Mutating a nanobody against a DUF4232 domain-containing protein

Target, a DUF4232 domain-containing protein from Streptomyces: MRFARLLTTAALSGAAVLATAAVPAQAAPQADRGPVRALCSTANADFTVRNVSRPINHQLITVTNTGSEPCNLLKAPLLGFDDDTYVGARAIEESAPQAVVTLKPGESGYAGLTLSAGDGSGENGRYVRTAHVFLDSGDGSEGGPDSVRLPKGTWIDDSAAVTYWQSNAADALVW

Starting nanobody, numbered sequentially along the chain: EVQLVESGGGVVQPGGSLRLSCVASRITSRLYAVAWYRQTPGNQRDWLATILFADYTSYADSVKGRFTVSRDNAKNTVYLQMNSLRPEDTALYYCRDMFYDYWGQGTLVTVSS

Structure prediction before any mutation:
Amino acid sequence: MRFARLLTTAALSGAAVLATAAVPAQAAPQADRGPVRALCSTANADFTVRNVSRPINHQLITVTNTGSEPCNLLKAPLLGFDDDTYVGARAIEESAPQAVVTLKPGESGYAGLTLSAGDGSGENGRYVRTAHVFLDSGDGSEGGPDSVRLPKGTWIDDSAAVTYWQSNAADALVW
Amino acid sequence: EVQLVESGGGVVQPGGSLRLSCVASRITSRLYAVAWYRQTPGNQRDWLATILFADYTSYADSVKGRFTVSRDNAKNTVYLQMNSLRPEDTALYYCRDMFYDYWGQGTLVTVSS
């Protein structure tokens, strides 16, 4: 009879219980733990920028956590374009989310880039091909930028503005 | 090869002012993103101020209101204006090109009576 061998596997279940208890992966369904959660950095993030059909003069910046741990996005992307120290995008402070945006591995955050004001007030416009993205560290310790190709024909001027990071694209595109 | 060169350090009385300069060794190298740091012996470099694209600036709490970072693009120069200097501001001051991660050799600031 082989049923006694099933009872020996039941004794093994006690060791499995230890394994499950020792794997408090359970305690980790998220945990925002006491130490400061790590910030997203360009070393563990990928960026894309695409045109959107609405609103006009907008692009969507997507950042994806390519690391193995959750990370926080602070404030807005810090943007430069090509080789120009004059042209950037100022943060739209009103777009700040109610909570810090946290990206699990493989998750994405979003920022809306307005390339020029709709009222035509912008000056010093030009075509640009590359955005340089710094992730705000809150303490000036930003690592080097990541550079991302812009859609062809991107025209930007000094009225450009960018949202804070959002957890979904729709919230990034209402500004 | 690009090097950064800091200048403007010296000895100053408490309450005094200095302006530091940071330049790239090659005129064709633009200073897109520059941060200032300082270091005392035996310690890590402390971040002080950053200037990025479109003249975005940020400051450490310890220097906010006393130090001002600025850029003159025509001279390809970044400045750190330091006012109301205190003895604890005595350090070696570095600029860092954050875009390419280049550092200068530092300029010494001594604040003493």

All structures and binding outcomes below were computed, and none was measured.

Design 1 introduced L52V/F53V/Y56N into CDR2 and brought a large predicted loss. These binder positions had covered target L78, L79, G80, H132 and F134, and the mutant could not be placed reliably. Shrinking them together probably removed too much nonpolar surface. The starting nanobody remained the current lead.

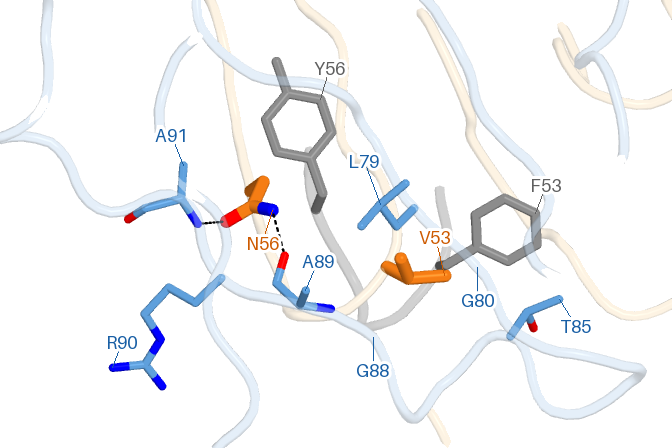
F53V and Y56N near target L79, G80 and G88, with old side chains gray, new ones orange and target residues blue. Each close-up shows one of several predicted models, with close polar atoms joined by dashes; a bond that most other predictions lack is treated as absent in the text.

Design 2, A54V/F99M, left the prediction about level and was not kept. In CDR2, V54 still touched target G88, while its backbone hydrogen bond moved from T85 to Y86. In CDR3, the flexible M99 retained the phenylalanine's contacts with target H132 and P145 and added F134.

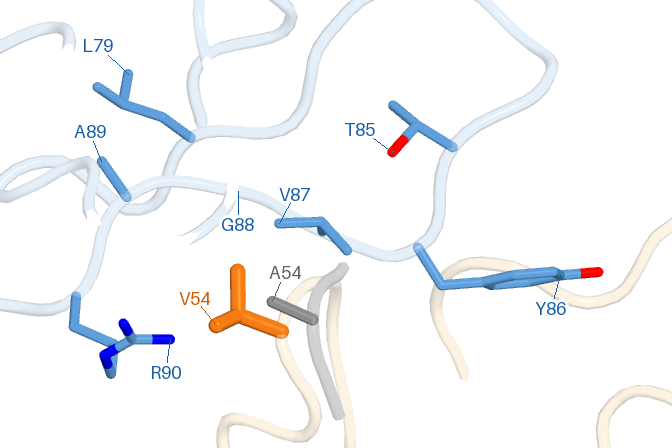
A54V beside target T85, Y86 and G88.

Design 3, T28I/R30N/M98K, came out ahead in the prediction and became the current lead. Like the methionine, K98 lay against target F134, but it also formed a salt bridge with E142 and hydrogen bonds to the G140 and E142 backbone. In CDR1, N30 bonded to the backbone of target D83, which arginine had only grazed, and position 28 still had no stable contact. Either new polar interaction could have contributed.

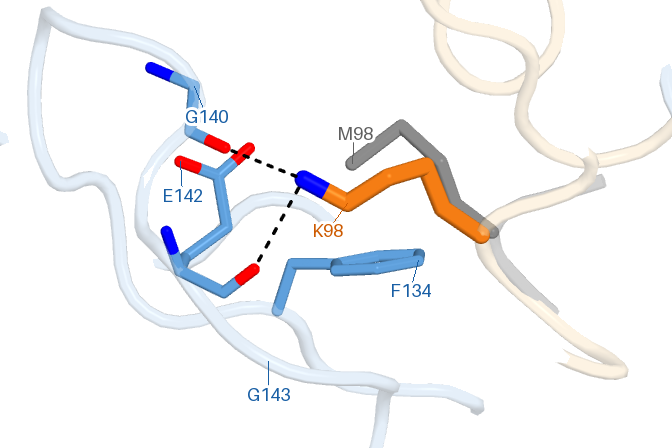
M98K with target F134, G140 and E142.

Design 4 tried K98H, and the modelled interaction got much weaker. Histidine kept target F134 and the backbone bond to E142, but lost the salt bridge and the bond to G140. This acidic loop appeared to suit lysine's reach and positive charge.

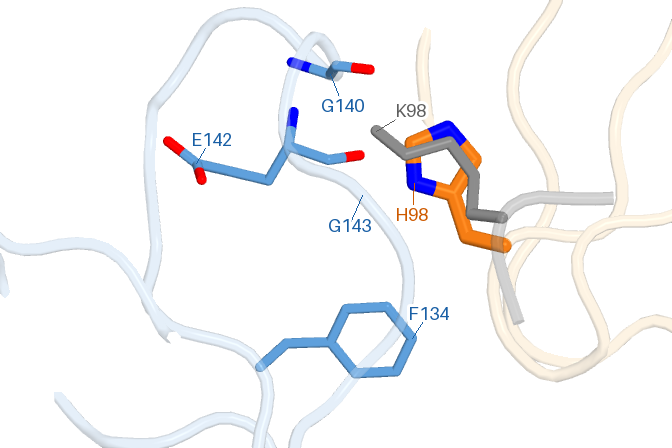
K98H with target F134, G140 and E142.

With F53Y, design 5 fell behind in the prediction. The binder's ring still met target L79, G80 and F134, but no longer L78 or H132. The added hydroxyl gained no hydrogen bond and may have fitted poorly against this largely nonpolar patch.

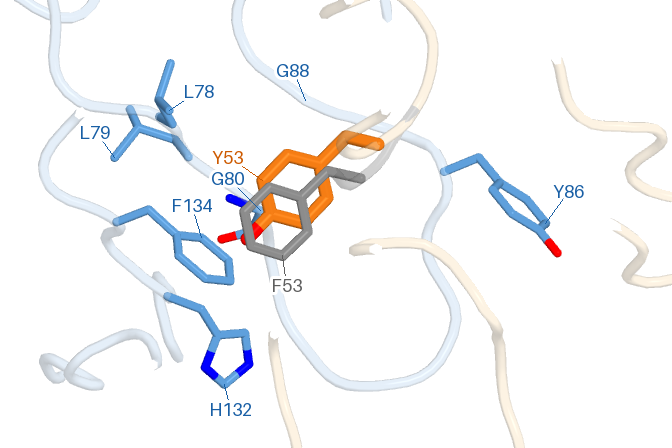
F53Y among target L78, L79, G80, H132 and F134.

Design 6, L52F/F99M, gave a predicted gain and took over as the current lead. Both positions kept their target partners, L78 and F134 for F52, and H132 and P145 for M99. The pose shifted, however: binder Y32 reached target G80 and H132 and exchanged its backbone partner D83 for F81, while binder Y56 lost a bond to D136. The larger F52 may have filled its site better, but neither mutation was tested alone.

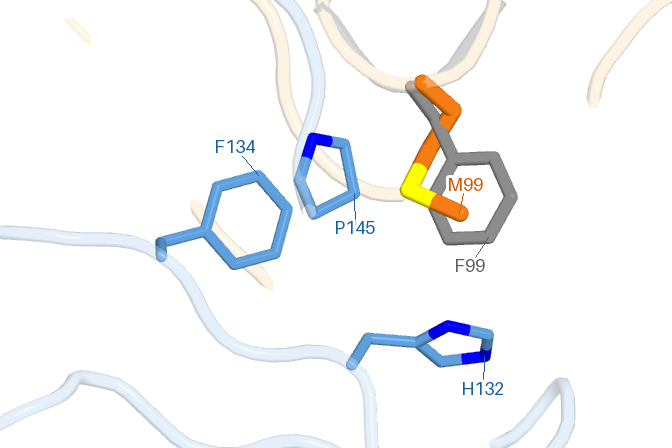
F99M with target H132, F134 and P145, the old binder overlaid on the new pose.

Design 7 changed CDR1 with Y32N/A33Y, and the predicted effect was strongly negative. Y32 had spanned target G80, D83 to T85, H132 and F134, whereas N32 only brushed T85 and Y86. Y33 kept target F134 and bonded to E142, but the binder shifted and its F53 left L78 and F134. Both the missing ring and the new bulk were plausible causes.

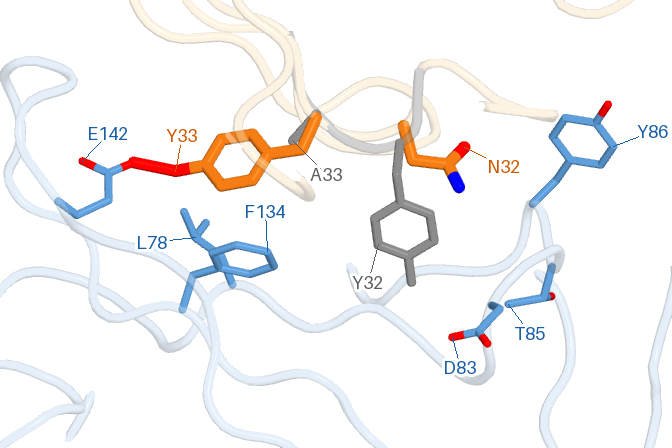
Y32N and A33Y near target T85, Y86, F134 and E142, the old binder overlaid on the new pose.

Design 8, Y32R/F53L, also finished far behind in the prediction. R32 touched only target T85 and Y86 and formed no salt bridge with the neighboring aspartates. L53 retained just G80 from the phenylalanine's broad footprint. The binder moved and lost hydrogen bonds to target T85, suggesting that one or both rings had helped seat it.

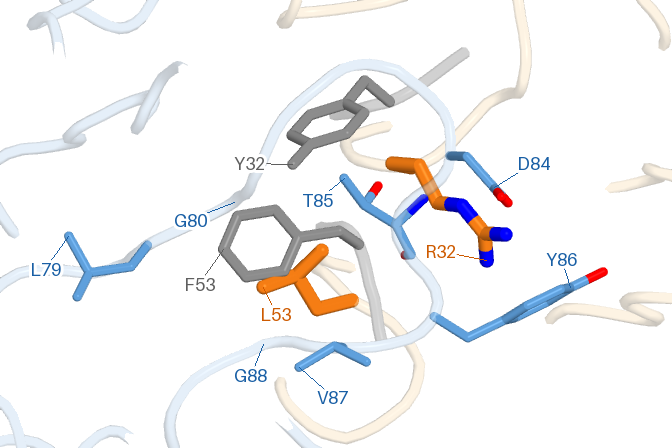
Y32R and F53L near target G80, T85 and Y86.

For design 9, Y32A/R96Q/K98Y, the result was a large predicted loss. A32 reached only target T85, and CDR3 position 96 had no lasting contact before or after. Y98 rested against target F134, G140 and S141 and kept the backbone bond to G140, but not to E142. Its added contacts apparently could not offset the loss of the Y32 ring, the lysine, or both.

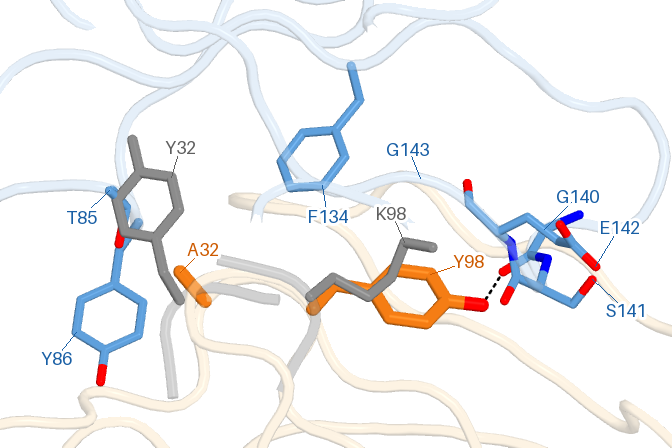
K98Y and Y32A with target T85, F134, G140 and S141.

Design 10 carried F53L/Y56M and made the modelled interaction far weaker. In a shifted pose, L53 touched only target T85. M56 skimmed target L78 and could not reproduce the tyrosine's hydrogen bonds to the A89 and R90 backbone. Leucine again covered much less than phenylalanine, although its effect was not isolated.

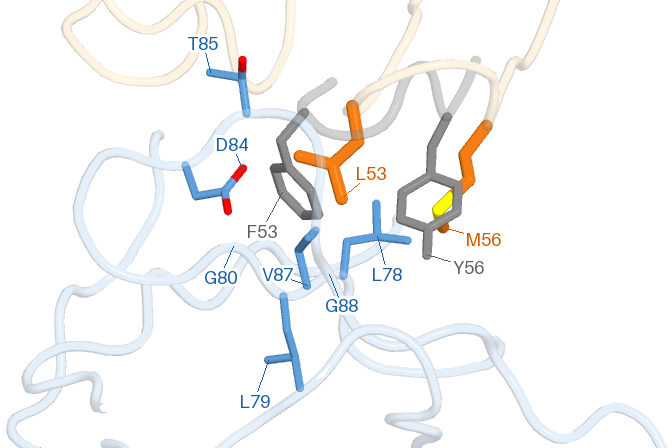
F53L and Y56M near target L78, G80 and T85.

Design 11, Y56E, made little difference to the prediction and was set aside. The glutamate contacted target L78 and bonded to the A91 backbone instead of A89 and R90, but sat near the like-charged E93. As the pose adjusted, binder F53 gained target H132 and binder Y32 lost it. These exchanges may have roughly cancelled.

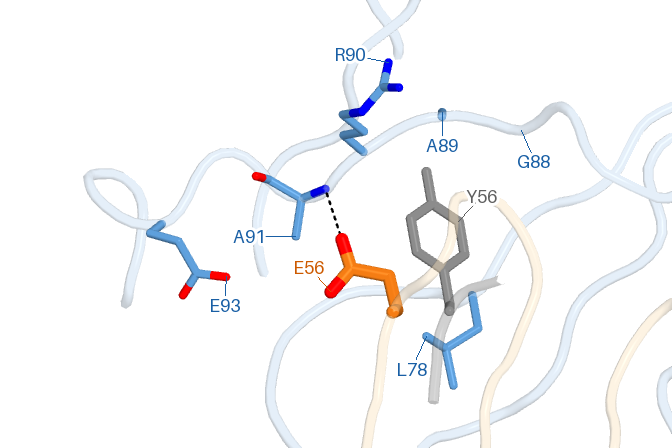
Y56E with target L78, A91 and E93.

Design 12 altered CDR3 with R96K/K98Q/M99I, for a sharply negative predicted effect. Position 96 still had no stable partner. Q98 made only glancing contacts in place of lysine's bonds to the target G140 and E142 backbone, and I99 kept P145 but traded H132 for F134. Losing the lysine was a plausible cause, as in design 4, but the other mutations could have contributed.

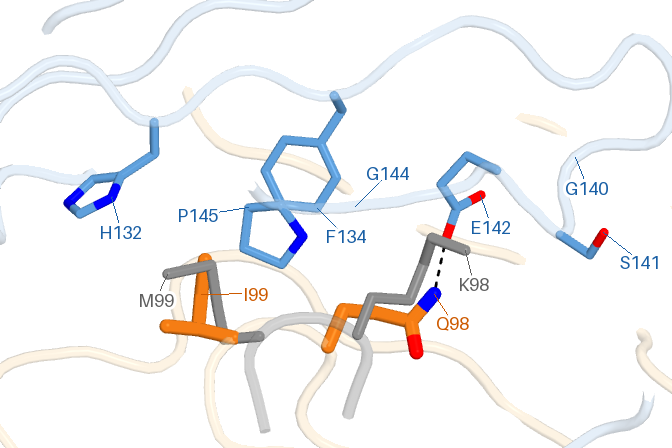
K98Q and M99I near target H132, F134, E142 and P145.

Design 13, N30H/F53Y/K98T, landed far behind in the prediction. No dependable pose emerged, so new contacts could not be read. The mutations replaced the binder's N30, which had bonded to target D83, repeated the unfavorable F53Y, and removed the lysine that had held the G140 and E142 backbone.

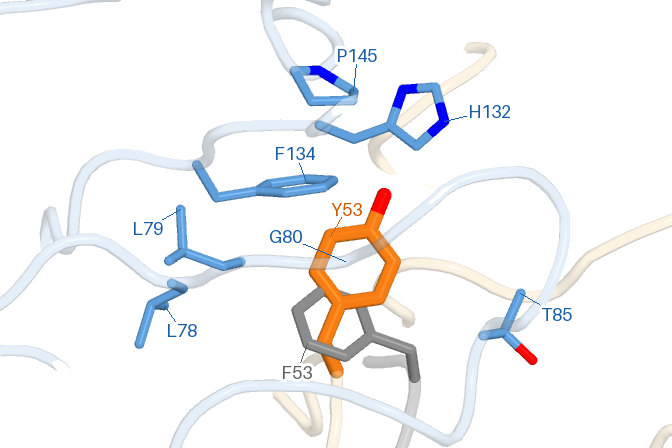
F53Y near target L78, L79, G80 and F134.

In design 14, F52H weakened the modelled interaction. Histidine touched the same target residues, L78 and F134, though binder F53 lost L78 and binder Y32 changed backbone partners. A smaller, more polar ring was probably a poorer match for those hydrophobic side chains.

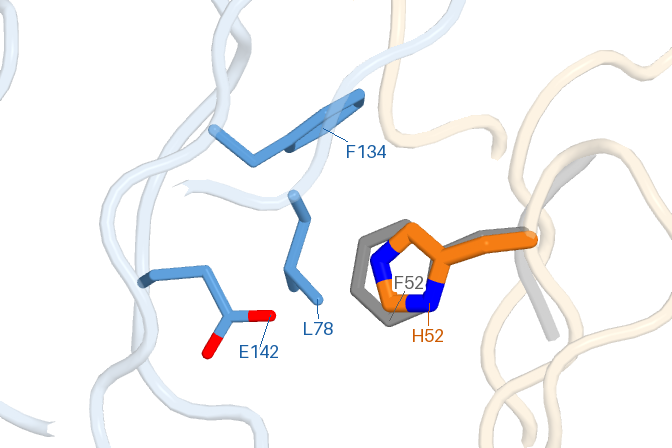
F52H with target L78, F134 and E142.

Design 15, A33V, produced a large predicted gain and became the current lead. Valine contacted target F134, just as alanine had, and its extra methyl groups may have filled the space more snugly. The pose also shifted: binder Y32 left target G80 and F81, bonded to the D83 and D84 backbone and met Y86, while binder N30 lost its bond to D83. The contacts alone did not explain the size of the gain.

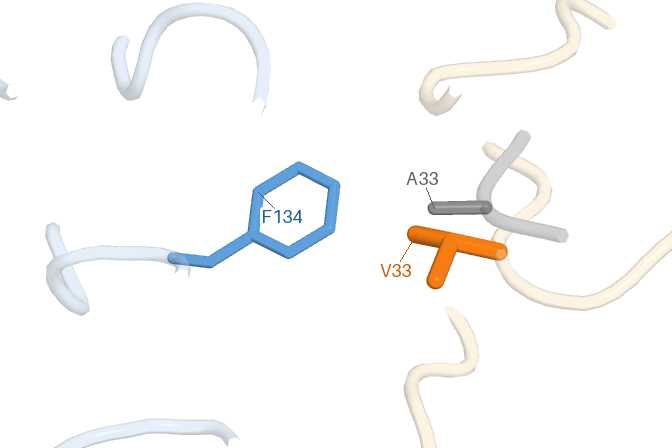
A33V beside target F134.

Design 16, Y56F, gave a predicted loss. The ring stayed against target L78 but lost the contact and hydrogen bond that tyrosine had made with D136 in the current lead. Since only the hydroxyl was removed, that bond probably mattered.

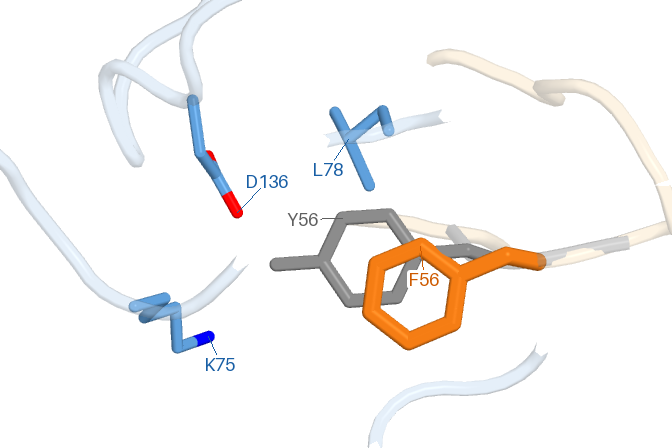
Y56F with target K75, L78 and D136.

The best design overall was design 15, carrying T28I/R30N/A33V/L52F/M98K/F99M. It had a confidently modelled interface and finished far ahead of the starting nanobody in the prediction.

Final nanobody: EVQLVESGGGVVQPGGSLRLSCVASRIISNLYVVAWYRQTPGNQRDWLATIFFADYTSYADSVKGRFTVSRDNAKNTVYLQMNSLRPEDTALYYCRDKMYDYWGQGTLVTVSS

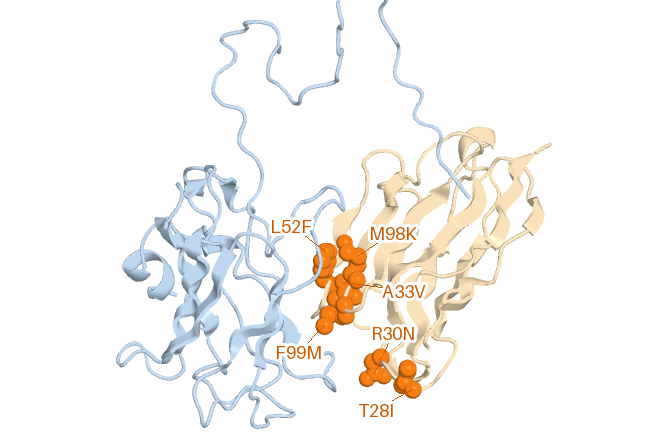
The final complex, with the target pale blue, the binder pale orange and side chains differing from the start as orange spheres.

The predictions favored nonpolar coverage of the target strands bearing L78, G80, H132 and F134, supplied by a compact valine at binder position 33 and phenylalanines at 52 and 53. At 99, methionine or phenylalanine could meet target H132 and P145. Around this core they favored specific polar partners: binder Y32 for the target backbone from D83 to T85, K98 for the acidic E142 loop, and a hydrogen-bonding side chain at 56, finally tyrosine paired with D136. Binder framework residues flanked the site, with W47 against target G138 to G140 and R71, N73 and N76 around Y86.

The changes to avoid, according to the predictions, were more polar rings at binder 52 or 53, histidine at 98 and removal of the hydroxyl from Y56. Every design that replaced Y32, shrank F53 or put another residue in place of K98 also fell far behind, though nearly all of those carried several mutations.